A binder for this site on an AAA family ATPase from Bacillota has to reconcile different kinds of chemistry. Nonpolar side chains from helices and strands lie close to acidic groups and to a strand edge whose backbone can form hydrogen bonds. Covering the nonpolar surface releases water, but any polar group covered along with it needs a new partner.

The target sequence is: MSIKESAYILRLPFIRNNYEECAKEARLKDMSFEDFLEELLKNEVELRTRNSIKTRIRRAKFPYQMILQDYQREHLSIEIRQKIHELETLEFIDNKQNIILIGNPGTGKTALSIALGTEACQQGKKVLFVSIPTLLIELKEAMNQNQITMYKRKFESYDLVILDELGYCTFDQERGEILFNLLSSRNEKGAMIITSNLTFDRWNEVFKDQVLTGAIIDRLAYMSYLIDMSGDSYRTLATKNWNTKNGSTTNQ

The starting design, a minibinder of 67 residues, is: RSEAEDRALLRRLRRMKRSGLYELRRLYSGRTEDGRPIVAVVDNHGRLYSVRMPEEDFRAFVALLRQ

Here is the predicted structure of the unmutated complex.
């Protein structure tokens, strides 16, 4: 059996495609047999690592590409940038903590979630990105096919789940209760990032049931951090203060 | 979470507010399925807390947070 055939069977694509060139270079450098073998194996491990990362990123279903190096944060306060720096360690994933990103459209909360998710994939974590509109469709399909249990198991399997655009769509009662059950199944078992354009006091508008809203908030608040990404503008701070301290008619 | 853990958390949140070292903001007030008050708060570091309490403690706690 040839080297090429053996490398194919063993799933060693670097060696399969490059062993001849590597052998030529090894002869020119007068390498020991052990150094040559180490070089081949090292390059194979590197290729396999890169391919595994690509697969995890593809399976995460991100809506577009964003990496932390490209994420623009100059418009954010020094306090928010420091909190983002802490998130970049990905310790929240290991600690099974939830991150809630609040902000108006265009503040970069979705881009940050994708950048953190991509970094998590690079670090070997299983990540799922789901927009709320997509989640609602998938829940309806699973309900129609009697596959809610299977959907729940899938949801539980990820190290990080990103739920994007909470507040854009409303939930009917049944799907809201299923969402609560999905969140409960992850409690202390897996981290979440949730992005929303609504503060918690407005989440009744999303779920239409105050008891259900309270249950969802209670589930999410345990071991969780909230980052208000619009909090540095005077207008955004005023809106936040009015919503939490004084439900006046100037609510923004 | 046990009733004892809820009481310990409520005591901790009160101490945090009284210390003057923390800004605690109420984000949500509601009721659990069994009718007990539940309050969600955030501190100035962004940490979220959810605490359930007896009815007798609810008004005093909400009033404390408004200070």
């Amino acid at each position: 059996m040839s080297i090429k055939e053996s490398a194919y069977i063993l799933r060693l694509p670097f060696i399969r495609n490059n062993y001849e060139e590597c052998a030529k270079e090894a002869r020119l450098k007068d390498m020991s047999f052990e150094d040559f073998l180490e070089e081949l194996l090292k390059n194979e491990v590197e290729l396999r690592t890169r391919n595994s990362i690509k697969t995890r990123i593809r399976r995460a279903k991100f809506p577009y590409q964003m990496i932390l190096q490209d994420y623009q944060r100059e418009h954010l306060s020094i306090e928010i940038r420091q909190k983002i720096h802490e998130l970049e360690t990905l310790e929240f994933i290991d600690n099974k903590q939830n991150i809630i990103l609040i902000g108006n459209p265009g503040t970069g909360k979705t881009a940050l979630s994708i950048a953190l998710g991509t970094e998590a994939c690079q670090q070997g974590k299983k990540v799922l990105f789901v927009s709320i509109p997509t989640l609602l469709i998938e829940l309806k399909e699973a309900m129609n096919q009697n596959q809610i249990t299977m959907y729940k198991r899938k949801f539980e399997s990820y190290d990080l789940v990103i739920l994007d655009e909470l507040g854009y769509c409303t939930f009917d009662q049944e799907r809201g209760e299923i969402l609560f059950n999905l969140l409960s199944s992850r409690n202390e078992k897996g981290a979440m990032i949730i992005t929303s354009n609504l503060t918690f006091d407005r989440w009744n508008e999303v779920f239409k049931d105050q008891v259900l809203t309270g249950a969802i908030i209670d589930r999410l608040a345990y071991m969780s951090y909230l980052i208000d990404m619009s909090g540095d503008s005077y207008r955004t701070l005023a809106t936040k203060n009015w919503n939490t301290k004084n439900g006046s008619t100037t609510n923004q | 979470r046990s009733e004892a853990e809820d009481r310990a958390l409520l005591r901790r949140l009160r101490r945090m507010k009284r210390s003057g070292l923390y800004e605690l903001r109420r984000l949500y007030s509601g009721r659990t399925e069994d009718g007990r008050p539940i309050v969600a708060v955030v501190d100035n570091h962004g940490r979220l807390y959810s605490v359930r309490m007896p009815e007798e403690d609810f008004r005093a706690f909400v009033a404390l947070l408004r200070q």

All structures and binding effects described here are computed, and nothing has been measured.

The binder meets the target mainly through three strands. On the first, Leu27 and Tyr28 face the target's helices. On the second, Ile38 rests against target Asp218. On the third, Gly46 and Leu48 pair with the backbone of target Leu226 and Ser224, while Ser50 hydrogen-bonds to target Asp218. Each step alters the best design so far, called the reference, and is judged against it.

## Step 1: A40F

With A40F, on the second strand, the design is less likely to bind, by the model. Binder Ala40 only grazes target Ile217, and the variant cannot be placed reliably. A rigid aromatic ring may be too bulky for the available space. Alanine stays.

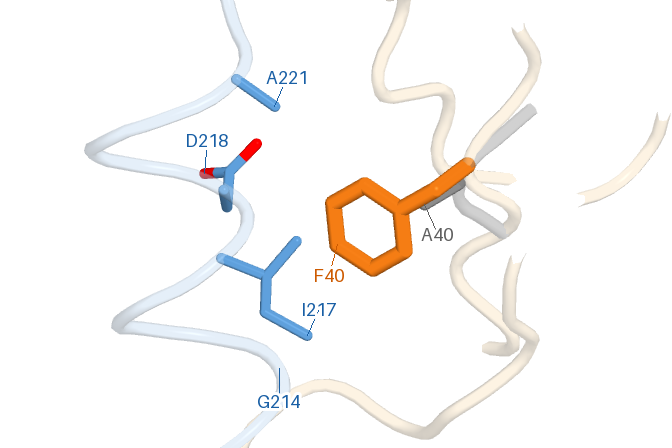
A40F is shown near target Gly214, Ile217, Asp218 and Ala221, with the old side chain gray, the new one orange and target residues blue. Dashes in these pictures mark polar contacts in a single prediction; the text counts only contacts that most of the models share.

## Step 2: R26N, R47L and S50N

Together, R26N, R47L and S50N make the modelled interface deteriorate sharply, and all are discarded. In the reference, binder Arg47 lies against target Tyr225, binder Ser50 bonds to target Asp218, and binder Arg26 has no regular partner. Disturbing the third strand's contacts is a plausible cause, but the variant has no dependable pose and no replacement can be singled out.

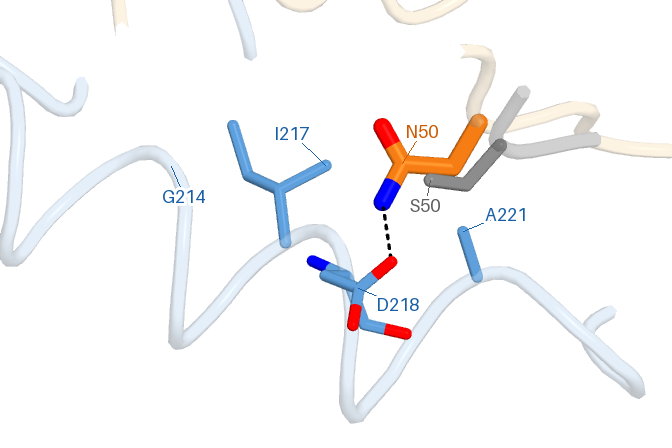
S50N is shown with target Gly214, Ile217, Asp218 and Ala221.

## Step 3: R25D, I38W and G46P

Combining R25D, I38W and G46P makes predicted binding far less likely, so the reference stands. Proline lacks an amide hydrogen and restricts the backbone, which could spoil the pairing of binder Gly46 with target Leu226. Tryptophan might also crowd target Asp218, and R25D reverses a charge. The model settles on no arrangement that would distinguish these explanations.

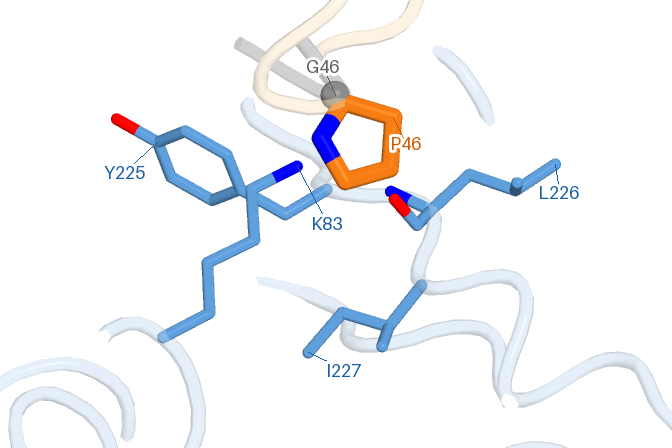
G46P is shown with the variant laid onto the earlier design's pose, beside target Lys83, Tyr225, Leu226 and Ile227.

## Step 4: L48F

The modelled interface deteriorates with L48F, on the third strand. Binder Leu48 nestles among target Phe200, Ala221, Ser224 and Leu226 while pairing with the Ser224 backbone. Phenylalanine's contacts are uncertain, but its broader ring may fit poorly where strand pairing fixes the main chain. Leucine is retained.

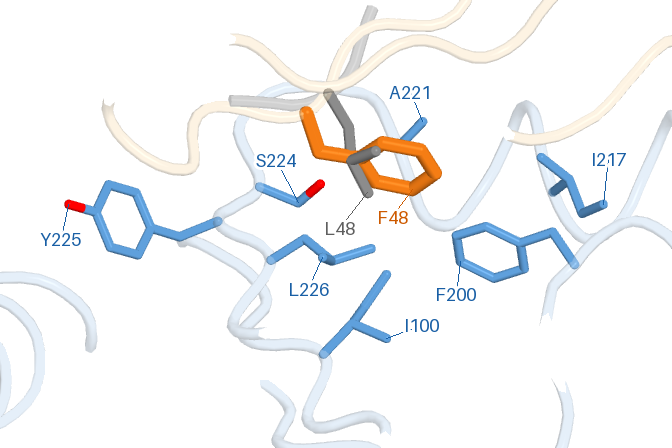
L48F is shown among target Ile100, Phe200, Ala221, Ser224 and Leu226.

## Step 5: R25S

R25S, on the first strand, lowers the predicted likelihood of binding and is dropped. Binder Arg25 has no lasting contact with the target, and the variant's placement is unresolved, so the contacts do not explain the loss.

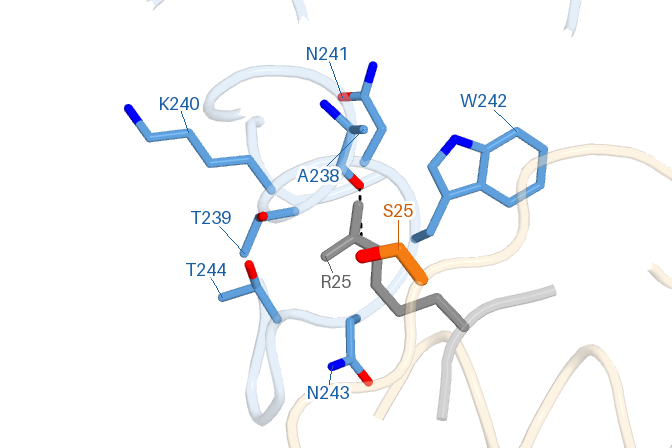
R25S is shown with the target segment from Ala238 to Thr244.

## Step 6: R47E

After R47E, the design is far less likely to bind, by the model, and arginine is kept. Binder Arg47 lies against target Tyr225, whereas the glutamate variant yields no trustworthy complex. Arginine's long chain and flat, positive tip suit an aromatic neighbour. Losing that match could explain this result and may have contributed to the one involving leucine in step 2.

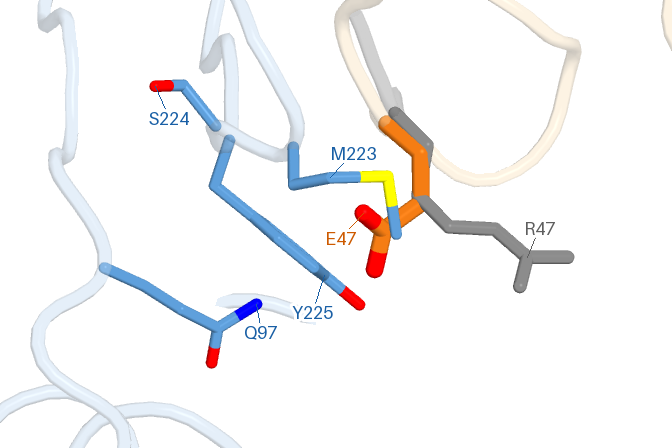
R47E is shown beside target Gln97, Met223, Ser224 and Tyr225.

## Step 7: I38L

With I38L, on the second strand, the modelled interface improves, and the variant becomes the reference. Binder Leu38 keeps the contact with target Asp218 and also reaches Gly214. Moving the branch outward along the side chain probably helps it cover the helix surface that glycine leaves open. Elsewhere, binder Glu33 gains contact with target Val211 and binder Leu48 with target Ile100, while binder Tyr28 loses its hydrogen bond to the Gly214 backbone.

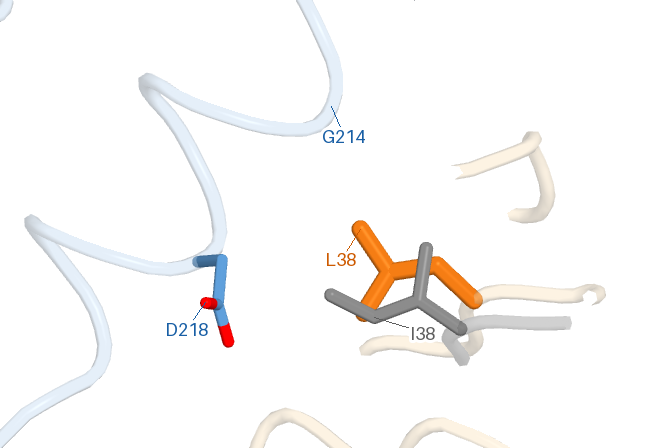
I38L is shown with target Gly214 and Asp218.

## Step 8: Y28F

Y28F leaves predicted binding about the same and is not adopted. Either ring on the binder's first strand covers target Phe200, Thr213, Gly214 and Ile217, which suggests that the hydroxyl adds little here. Binder Glu33 loses touch with target Val211 at no evident cost.

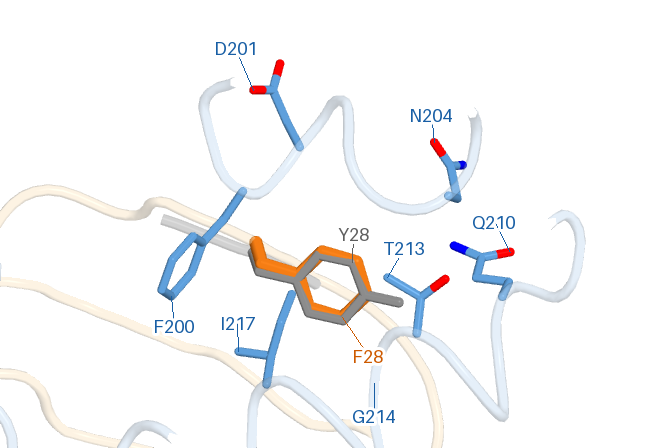
Y28F is shown against target Phe200, Thr213, Gly214 and Ile217.

## Step 9: E33D

The loop replacement E33D makes no appreciable difference to the modelled likelihood of binding. Binder Glu33 leans on target Val211, which the shorter aspartate scarcely reaches. That contact seems dispensable, and the reference is unchanged.

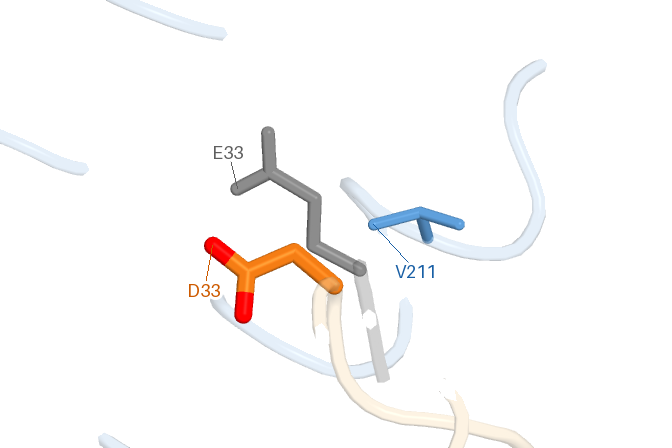
E33D is shown next to target Val211.

## Step 10: Y28W

Y28W makes the design more likely to bind, by the model, and is carried forward. Binder Trp28 covers the same target residues as tyrosine and adds a hydrogen bond to target Asn204. The indole offers a wider face and an NH donor, either of which may account for the gain. It comes even though binder Leu38 parts from target Asp218, and binder Leu48 from target Ile100 and Leu226.

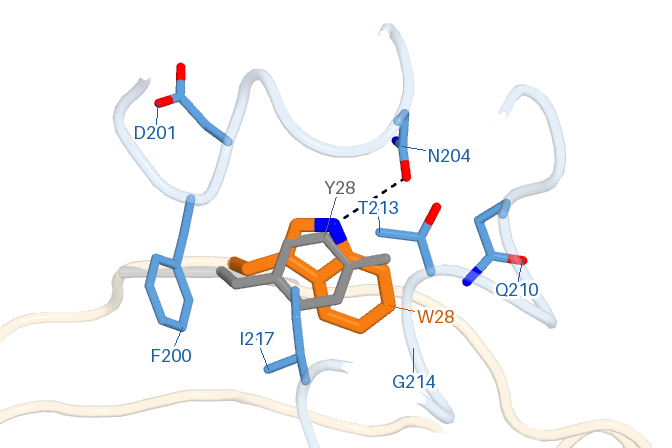
Y28W is shown with target Phe200, Asn204, Thr213, Gly214 and Ile217.

## Step 11: E33F

Under E33F the modelled interface deteriorates, so glutamate remains. In the current reference, binder Glu33 only brushes target Val211, whereas phenylalanine settles against it. The added nonpolar contact does not explain the loss. A large ring in this loop may remain partly exposed to water, or the negative charge shared by glutamate and aspartate may be useful.

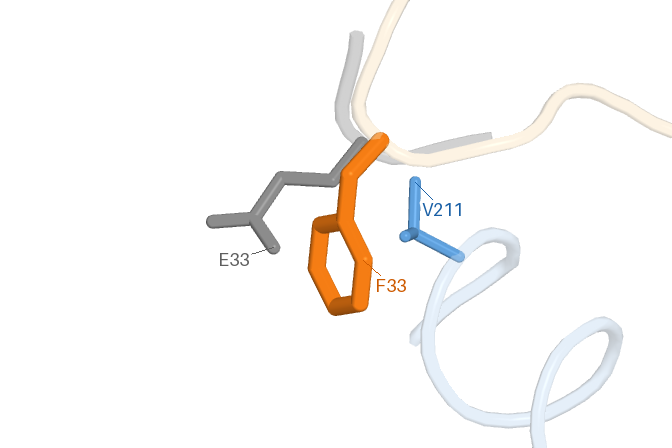
E33F is shown beside target Val211.

## Step 12: W28Y, A40L and R66E

When W28Y, A40L and R66E are made together, the modelled interface improves, and all three enter the reference. Binder Leu40 presses against target Phe200 and Ile217, which alanine hardly reaches. Binder Tyr28 keeps the ring contacts but gives up the bond to target Asn204, and position 66, on the binder's second helix, has no steady partner before or after.

Binder Val42 and Leu48 gain contact with target Leu226, while Leu48 leaves target Phe200 and binder Leu27 loses its backbone bond to target Asp201. Leucine at position 40 plausibly fills a space too tight for phenylalanine, but its contribution is not isolated.

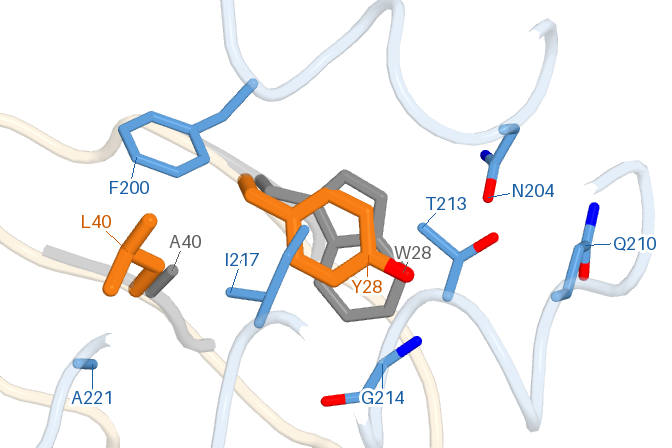
W28Y and A40L are shown with target Phe200, Asn204, Gly214, Ile217 and Ala221.

## Step 13: L21R, Y28W and L38I

Predicted binding holds level with L21R, Y28W and L38I, and none is kept. Binder Trp28 covers the usual patch, this time without bonding to target Asn204. Binder Ile38 touches target Asp218 instead of Gly214, and binder loop position 21 remains unengaged. A gain from tryptophan might offset a loss from isoleucine, although the combination cannot establish this.

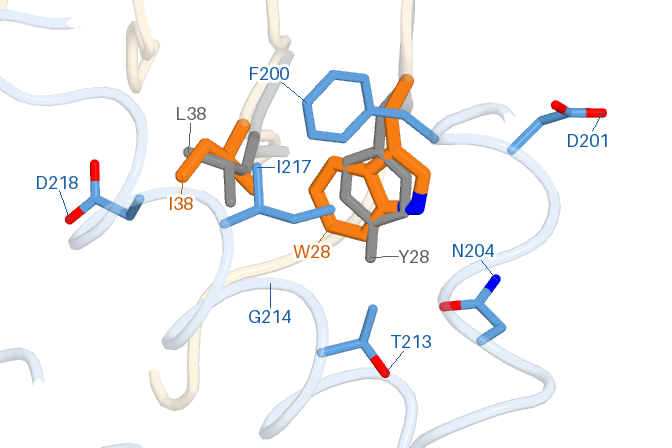
Y28W and L38I are shown with target Phe200, Asn204, Gly214, Ile217 and Asp218.

## Step 14: L48V

L48V causes a large deterioration of the modelled interface and is rejected. Binder Val48 preserves the backbone bond to target Ser224 and still touches Leu226, but no longer reaches Ala221 or Tyr225. Other contacts shift: binder Leu40 now meets target Ala221, for example, and binder Tyr28 leaves target Thr213. Taken with L48F, this suggests a closely fitted space in which valine is too short and phenylalanine too broad.

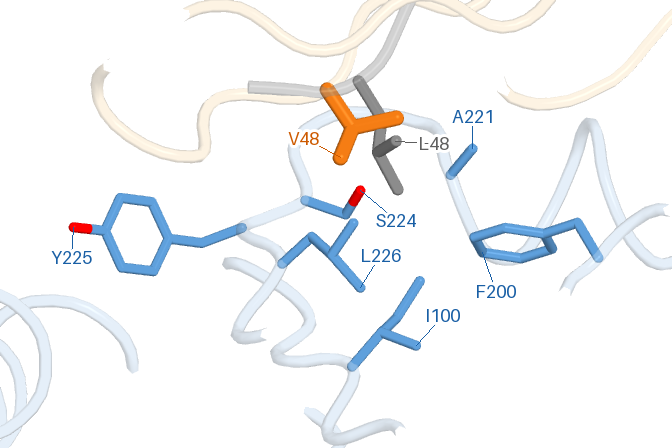
L48V is shown among target Ala221, Ser224, Tyr225 and Leu226.

## Step 15: E5A

With E5A, the design is about as likely to bind as before, by the model. Neither side chain at this position on the binder's first helix makes a persistent target contact, consistent with the neutral result. The reference keeps Glu5.

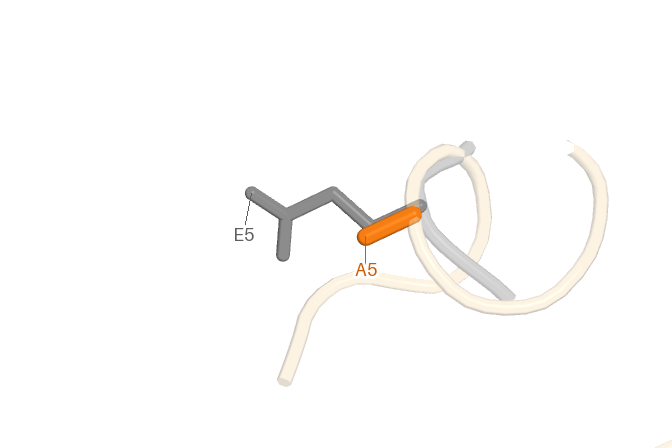
E5A is shown with no target residue near enough to be drawn.

## Step 16: Y28I

Binding becomes far less likely in the model with Y28I, and tyrosine stays. Binder Ile28 still meets target Phe200 and Ile217 and picks up Asp201, but loses Thr213 and Gly214. Tyrosine, phenylalanine and tryptophan all span that stretch of helix, so the reach and flatness of a ring appear to matter beyond nonpolar character alone.

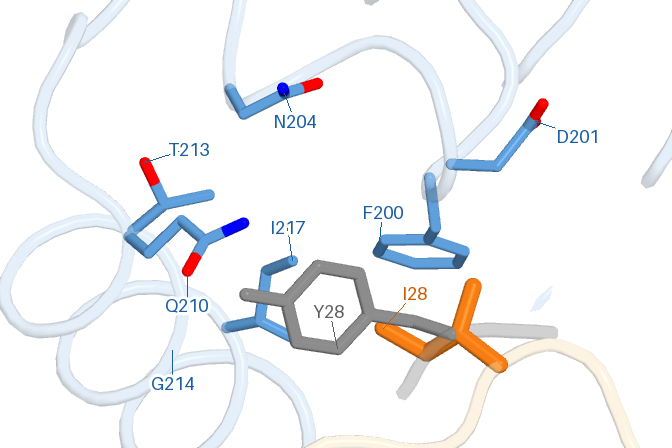
Y28I is shown with target Phe200, Asp201, Thr213, Gly214 and Ile217.

## Step 17: L40R

The modelled interface deteriorates severely with L40R, leaving the reference in place. Binder Leu40 sits against target Phe200 and Ile217, and no reliable placement emerges for the arginine variant. Burying a long, charged side chain between these nonpolar groups is probably costly, even with target Asp218 nearby.

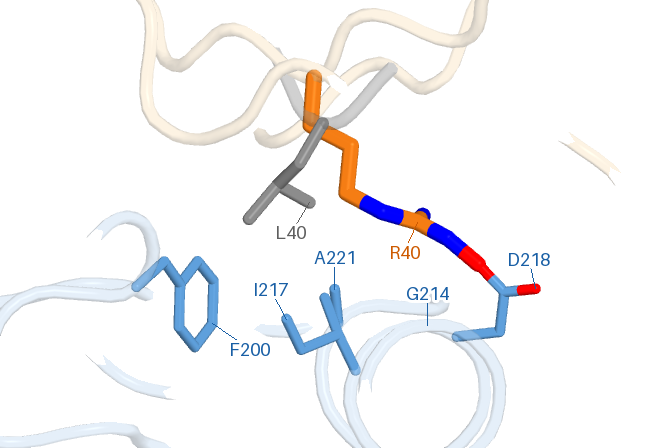
L40R is shown near target Phe200, Gly214, Ile217, Asp218 and Ala221.

## The resulting design and the target's preferences

The best design comes from step 12. It differs from the start by I38L, A40L and R66E, is far more likely to bind by the model, and has a confidently predicted interface.

Its sequence is: RSEAEDRALLRRLRRMKRSGLYELRRLYSGRTEDGRPLVLVVDNHGRLYSVRMPEEDFRAFVALLEQ

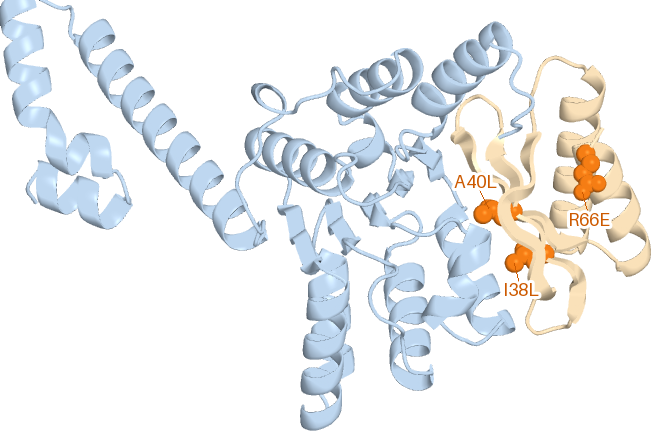
The whole final complex is shown with the target pale blue, the binder pale orange and the side chains that differ from the start as orange spheres.

Over the target's helices, the predictions favor a closely shaped nonpolar surface. Binder position 28 calls for an aromatic ring across target Phe200, Thr213, Gly214 and Ile217, with tryptophan ahead of tyrosine in one setting. Leucine is favored at position 38, where it reaches target Gly214. Leucine at position 40 appears to suit target Phe200 and Ile217, though the evidence comes from a combined change.

Along the target's strand, the favored design pairs binder Gly46 and Leu48 with the backbone of Leu226 and Ser224. It also sets the Leu48 side chain against target Ala221, binder Val42 against target Leu226, and binder Arg47 against target Tyr225. Target Asp218 receives a hydrogen bond from binder Ser50 and a salt bridge from binder Arg52, neither tested alone.

The predictions argue against phenylalanine or arginine at binder position 40, valine or phenylalanine at 48, isoleucine at 28, glutamate at 47, phenylalanine at 33 and serine at 25. Proline at 46 is suspect on chemical grounds, although it appears only in combination. Overall, the model favors side chains that match the shape of each nonpolar patch while preserving the strand pairing, and greater hydrophobicity alone is no reliable guide.